The target is a hydrolase of the NUDIX family from Candidatus Nomurabacteria. Its site consists of an exposed strand near the C-terminus, a neighbouring helix and the surrounding loops.

Target sequence: MSSERHQIYSAVYGILRKDNKVFLMRRFNTGYRDGFLTLPAGHIEKDELPRETMLRELREEIGIICNPESIIGVHAMHRMSGSDRTYVDYYFEISKYEGEPENKEPGKCDQIGWYDEKNLPENTLLHIKTVLGFIKNKIPISGMRKMD

The starting design is a 70-residue minibinder: RGVELEGLEFMPLKALRKLLKNFKKNLKKSKKDKEIAEEYKSMIKQAEEMIKRKEDAGESDDDDDDDDDQ

Predicted complex (target, then binder):
């Protein structure tokens, strides 16, 4: 009888848009994909629900406040394309919020900004680029894994 | 090498063609990074295979609104 199950991580990603631009943050001094742009994001902690995590990460990382009803679930990706970890990534569009995004984690992020969603920089994480395409086409679930 | 992407089969044919154009554009921008380039090459192949499969099945390009490049 097997007593071991595949363990996975869960994370949330927040999509803020202004006009045709999306808010991205550049990873710095984290030890993984440093120099690459990503969305505000974080791991779901023990006893957190996904929207609770999203609210906490938005406040902690970029200093914005929003109501849970403004956190709109738009996509989930089962992802095995980074390190040896498997993730379920929840993607939320943030429809309304208070404050202006700022970098509140300068030890782990060295650049923030608004980027043209149709012409994202080369150093944008691949799964972020891919998911934004799925969301535009209203596809709610996807997967990504390394070949080999 | 490269990545396998699940979800392309649900995209309309017109959206797949646009996605393929974007993958090819990004491949040109990423030629200095071999790992990223290989990822785009594998996604291009998958998009092309899916486009052919949908064409062979008779899917129409006119099922969705499409916003051309601006």
């Amino acid at each position: 009888m097997s007593s071991e199950r595949h363990q996975i991580y869960s994370a949330v990603y927040g999509i803020l848009r202004k006009d045709n631009k999306v808010f991205l943050m550049r990873r710095f001094n984290t030890g993984y994909r440093d120099g690459f742009l990503t969305l505000p994001a974080g791991h779901i902690e023990k006893d957190e629900l996904p929207r609770e995590t999203m609210l906490r990460e938005l406040r902690e990382e970029i200093g914005i406040i929003c109501n849970p009803e403004s956190i709109i679930g738009v996509h989930a990706m089962h992802r095995m394309s980074g390190s040896d970890r498997t993730y379920v990534d929840y993607y939320f569009e943030i429809s309304k919020y208070e404050g202006e995004p700022e970098n509140k984690e300068p030890g782990k992020c060295d650049q923030i900004g608004w980027y043209d969603e149709k012409n994202l920089p080369e150093n944008t994480l691949l799964h972020i680029k891919t998911v934004l395409g799925f969301i535009k086409n209203k596809i709610p679930i996807s997967g990504m894994r390394k070949m080999d | 090498r490269g990545v396998e992407l699940e979800g392309l089969e649900f995209m309309p044919l017109k959206a797949l063609r646009k996605l393929l154009k974007n993958f090819k554009k990004n491949l040109k921008k990423s030629k200095k990074d071999k790992e990223i380039a290989e990822e785009y090459k594998s996604m291009i192949k998958q998009a092309e295979e899916m486009i052919k499969r949908k064409e062979d099945a008779g899917e129409s390009d006119d099922d969705d609104d499409d916003d051309d490049d601006q």

The binder's short strand pairs with the backbone of target G143 and R145. The loop that follows rests on target F134 and I139, and two helices reach target E122, L126, K129, R33 and F36. All structures and all gains or losses in binding described here are computed, and none has been checked by experiment. Each mutant is compared with its parent, the best design up to that point.

The first mutant carries R1S and L19M. Binder R1 forms a backbone hydrogen bond with target M147, while L19, in the first helix, has no persistent contact. The mutant is predicted to bind better and becomes the parent. S1 and M19 only graze target M147 and T130, respectively, so the contacts offer little explanation.

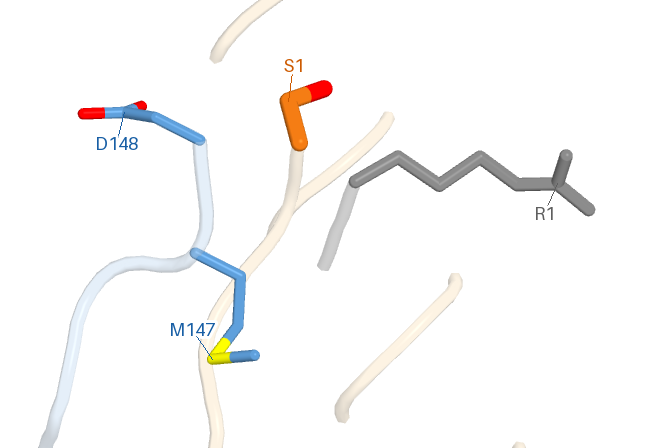
R1S beside target M147 and D148, with the old side chain gray, the new one orange and target residues blue. Dashes in these pictures mark polar contacts in a single prediction; the discussion ignores those that don't recur across predictions.

V3N, M11Y and K29Y alter a strand residue that brushes the target, a loop methionine lying on target F134, N137 and I139, and a helix lysine against target E122. The result is a large predicted loss. N3 packs against target M144, Y29 stays on E122, and Y11 adds a hydrogen bond to the F134 backbone, but binder P12 leaves N137. The ring at position 11 may displace the loop.

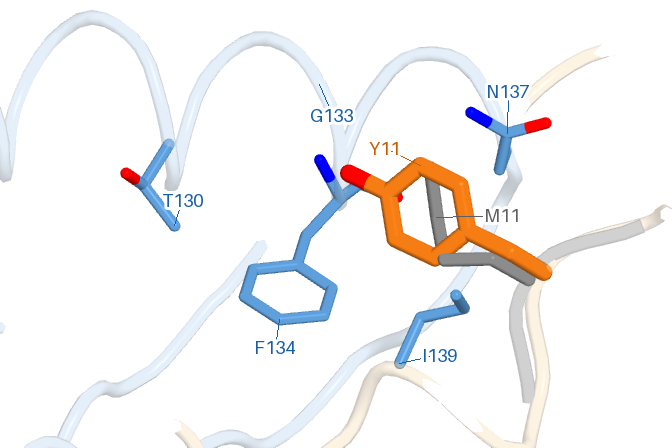
M11Y with target F134, N137 and I139.

M11H changes the same methionine, together with I36A and E39N in the second helix. Binder I36 lies on target R33 and F36, and E39 pairs with R33 and touches L126. Predicted affinity decreases sharply. H11 gains a hydrogen bond to target N137, but A36 loses its contacts and N39 cannot form the salt bridge. Weaker anchoring of the helix is a plausible cause.

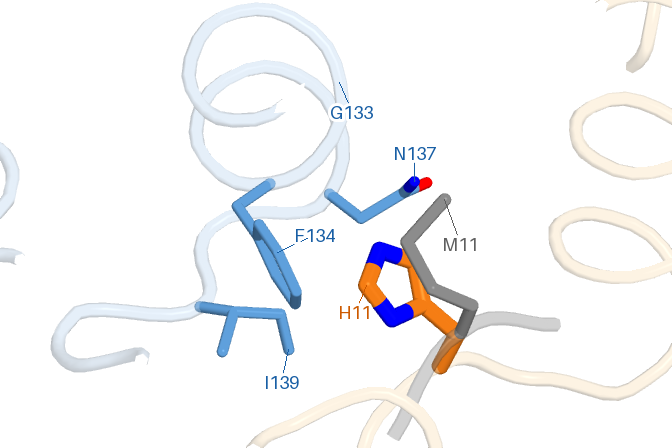
M11H near target F134, N137 and I139.

The next mutant combines M11L with P12S, at a proline touching target N137, and R53L, away from the interface. Predicted binding is essentially unchanged, and the parent is kept. L11 preserves the methionine's contacts, whereas S12 loses the proline's. An aliphatic replacement at 11 appears tolerable here.

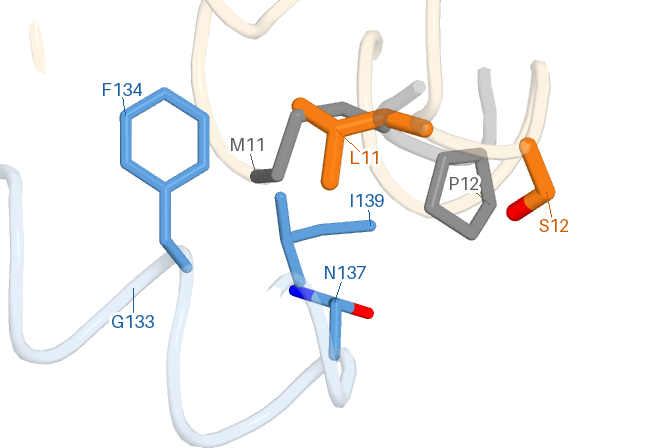
M11L and P12S by target F134, N137 and I139.

G2R, E4L and E6V affect residues that bond to the backbone of target M147, R145 and G143, respectively; E4 also forms a salt bridge with R145. Together they are predicted to impair binding. The backbone bonds survive, but the salt bridge goes and binder L5 leaves target M144. Strand pairing alone does not seem to settle the outcome.

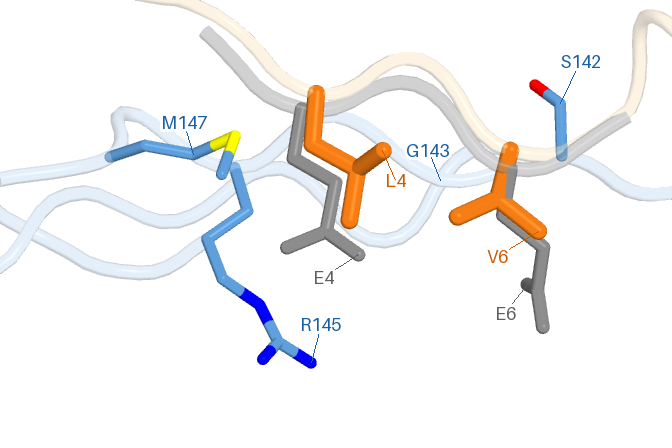
E4L and E6V along target G143, R145 and M147.

E4W replaces that same glutamate, accompanied by K29Y, beside target E122, and E48K, which lies off the interface. Predicted affinity increases, and all three mutations pass into the new parent. W4 keeps the backbone bond and packs against target M147, while Y29 spans E122 and N123. Binder K25 gains a salt bridge to E122, and N26 packs against target K129. Broader packing may outweigh the lost charge pair with R145, though no single mutation can be credited.

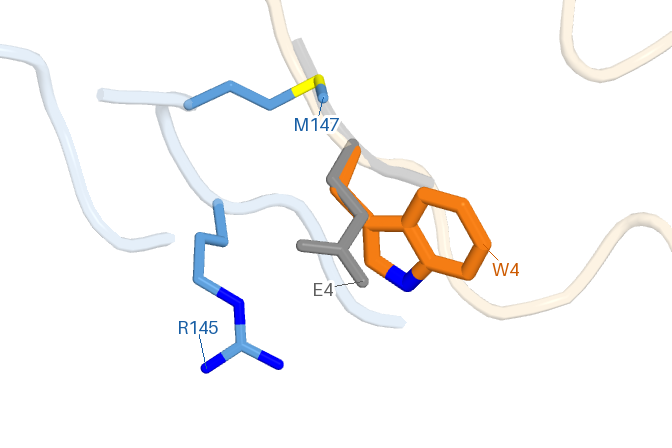
E4W with target R145 and M147.

W4E, M19L and Y29N replace the side chains on target M147, near T130, and across E122 and N123. This mutant is predicted to bind worse. E4 recovers its salt bridge, but L19 makes no lasting contact, N29 misses N123, and binder K25 parts from E122. The restored charge pair apparently cannot make up for these losses.

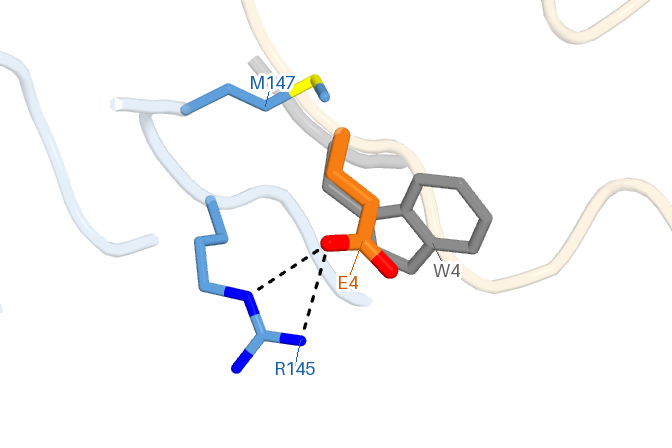
W4E beside target R145 and M147.

N26L and Y40F remove polar groups from the helices. Binder N26 hydrogen-bonds to target K129, and Y40 rests on L126. The pair is expected to hurt badly. L26 packs against target E122 and K129 and F40 stays on L126, but the hydrogen bond and K25's salt bridge disappear. The lysine on the target may need a polar partner.

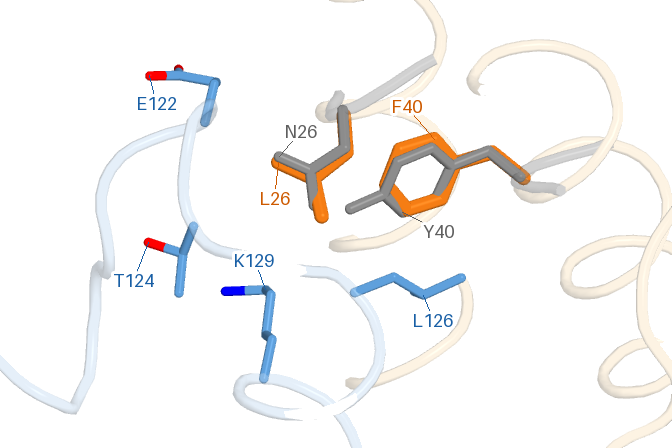
N26L and Y40F among target E122, L126 and K129.

V3A shortens a side chain on target M144, and F10Y adds a hydroxyl to the ring on target I139. A predicted loss follows. A3 scarcely reaches M144, Y10 stays on I139, and binder K25 loses both N119 and E122 of the target. Thinner packing along the strand could contribute.

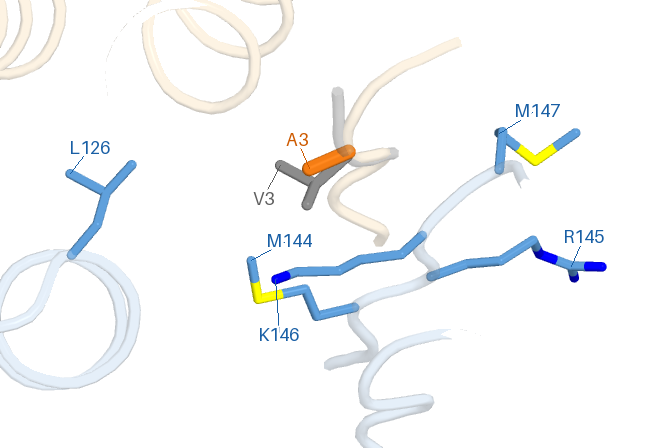
V3A near target M144, R145 and K146.

F10L changes the same ring, while F23Y alters one that skims target L126 and T130. Predicted affinity holds level, and the parent stays. L10 still covers target I139, and Y23 packs against L126 and hydrogen-bonds to T130. These additions may be offset as binder K25 leaves target E122 and E39 leaves L126.

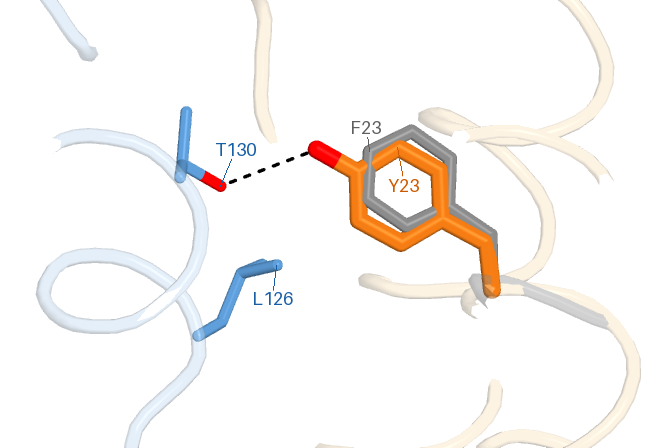
F23Y with target L126 and T130.

F10Y and M11L recur with Y29L, changing the loop over target F134, N137 and I139 and the ring over E122 and N123. The combination is predicted to impair binding. Y10 hardly meets I139, L11 loses it, and L29 reaches only E122. Leucine at 11 was tolerated earlier, so its effect may depend on its neighbour, or the cost may lie in the other mutations.

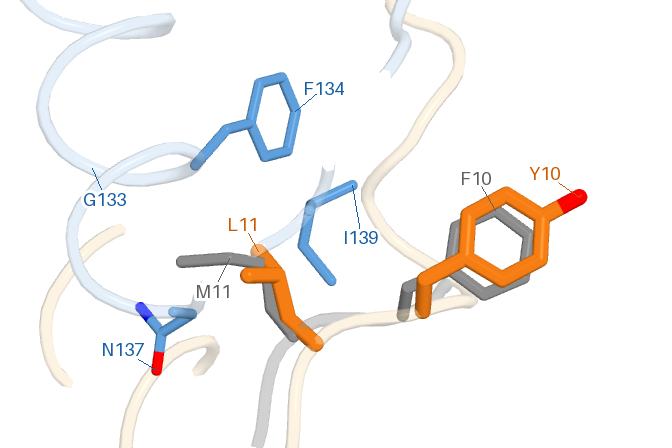
F10Y and M11L around target F134, N137 and I139.

G2F and E6F put rings on residues paired with target M147 and G143, and N26K replaces the partner of target K129. The mutant is predicted to bind far worse. Both backbone bonds persist, but K26 abandons K129 for the backbone of target L120. Repulsion between the lysines is plausible, and as with leucine, the hydrogen bond to K129 is lost.

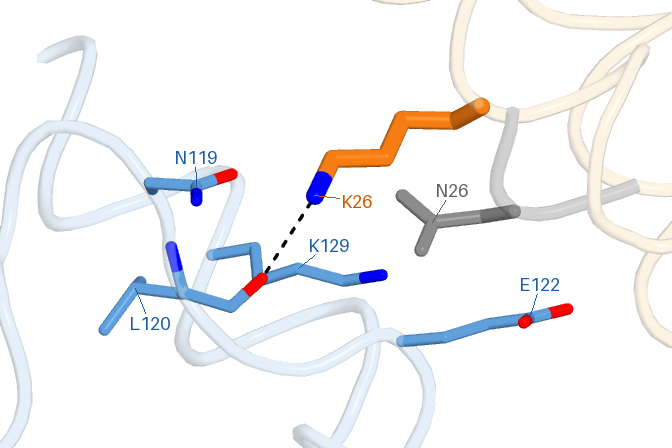
N26K near target L120, E122 and K129.

E6A, Y29L and E39M change the residues facing target G143, the E122 and N123 pair, and R33 and L126. Predicted affinity decreases. A6 keeps the strand pairing, but L29 loses N123, and M39 retains L126 without the salt bridge to R33. Either loss could matter.

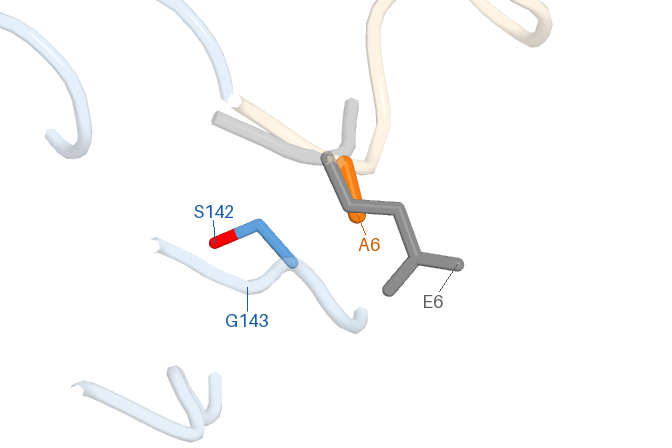
E6A beside target S142 and G143.

S1T, A15L and K25G come next. Binder S1 hydrogen-bonds through its backbone to target D148, A15 grazes N137, and K25 engages N119 and E122. The predicted loss is large. All three new residues make only marginal contact. Glycine removes both polar links at 25 and may also loosen the helix.

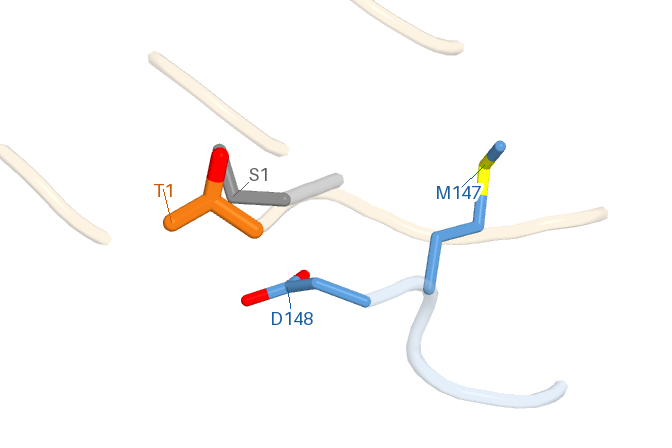
S1T with target M147 and D148.

Y29N and I36E make two packing residues polar, one on target E122 and N123, the other on R33 and F36. The change is expected to hurt. N29 hydrogen-bonds to E122, and both E36 and binder D33 pair with target R33, while binder E35 loses that pairing. The new polar links seem a poor exchange for the original packing.

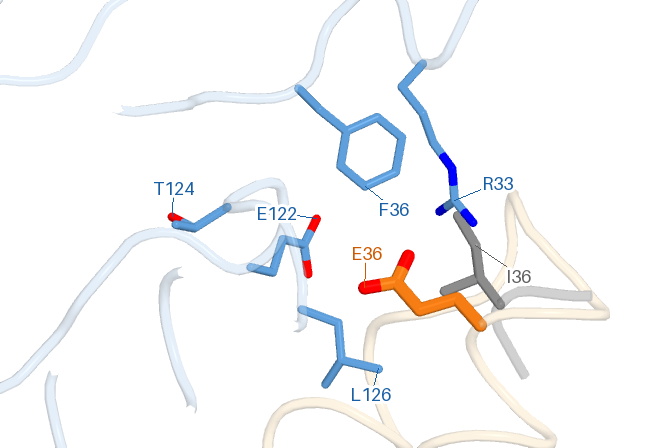
I36E near target R33 and F36.

F10V shrinks the side chain on target I139, and E35R reverses the charge paired with target R33. Predicted binding falls steeply. V10 still touches I139, but R35 has no stable contact, and binder K25 loses target E122. Placing one arginine near another is a likely liability.

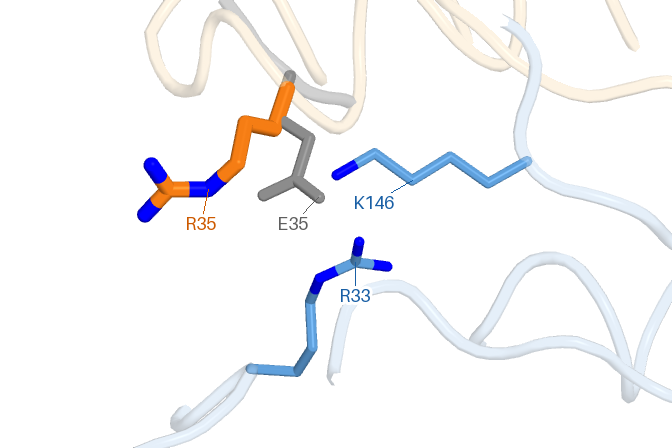
E35R with target R33 and K146.

L8M and F23S alter a loop residue on target F134 and the ring skimming L126 and T130. No clear change in binding is predicted, and the parent is kept. M8 only brushes F134, and S23 makes no lasting contact, suggesting that both positions have some latitude.

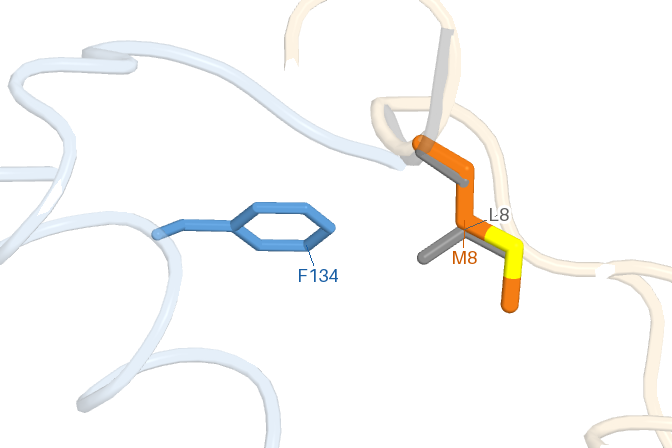
L8M beside target F134.

The best design overall carries R1S, E4W, L19M, K29Y and E48K. It is predicted to bind far better than the starting design, with a confidently modelled interface.

Final sequence: SGVWLEGLEFMPLKALRKMLKNFKKNLKYSKKDKEIAEEYKSMIKQAKEMIKRKEDAGESDDDDDDDDDQ

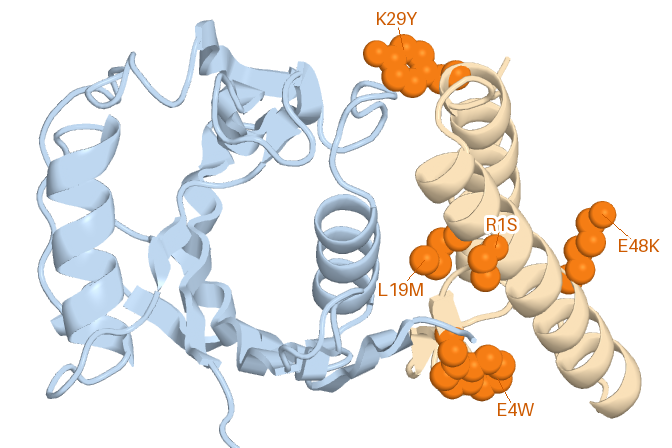
The final complex, with the target pale blue, the binder pale orange and side chains that differ from the start as orange spheres.

The predictions favor a binder whose residues 2, 4 and 6 pair with the backbone of target M147, R145 and G143, with valine at 3 against M144 and tryptophan at 4 against M147. The loop over target F134, N137 and I139 is suited by nonpolar side chains: phenylalanine or leucine at 10, and methionine or possibly leucine at 11. On the first helix, they favor lysine at 25 for target N119 and E122, asparagine at 26 for K129, and tyrosine at 29 across E122 and N123. On the second, they favor glutamates at 35 and 39 for target R33, isoleucine at 36 against F36, and the retained Y40 and M43 over L126.

Because every mutation was tested alongside others, these preferences remain inferences. The modelled losses argue against polar rings at 10 or 11, small side chains at 25 or 36, new positive charges facing target R33 or K129, and giving up broad packing for an extra polar bond.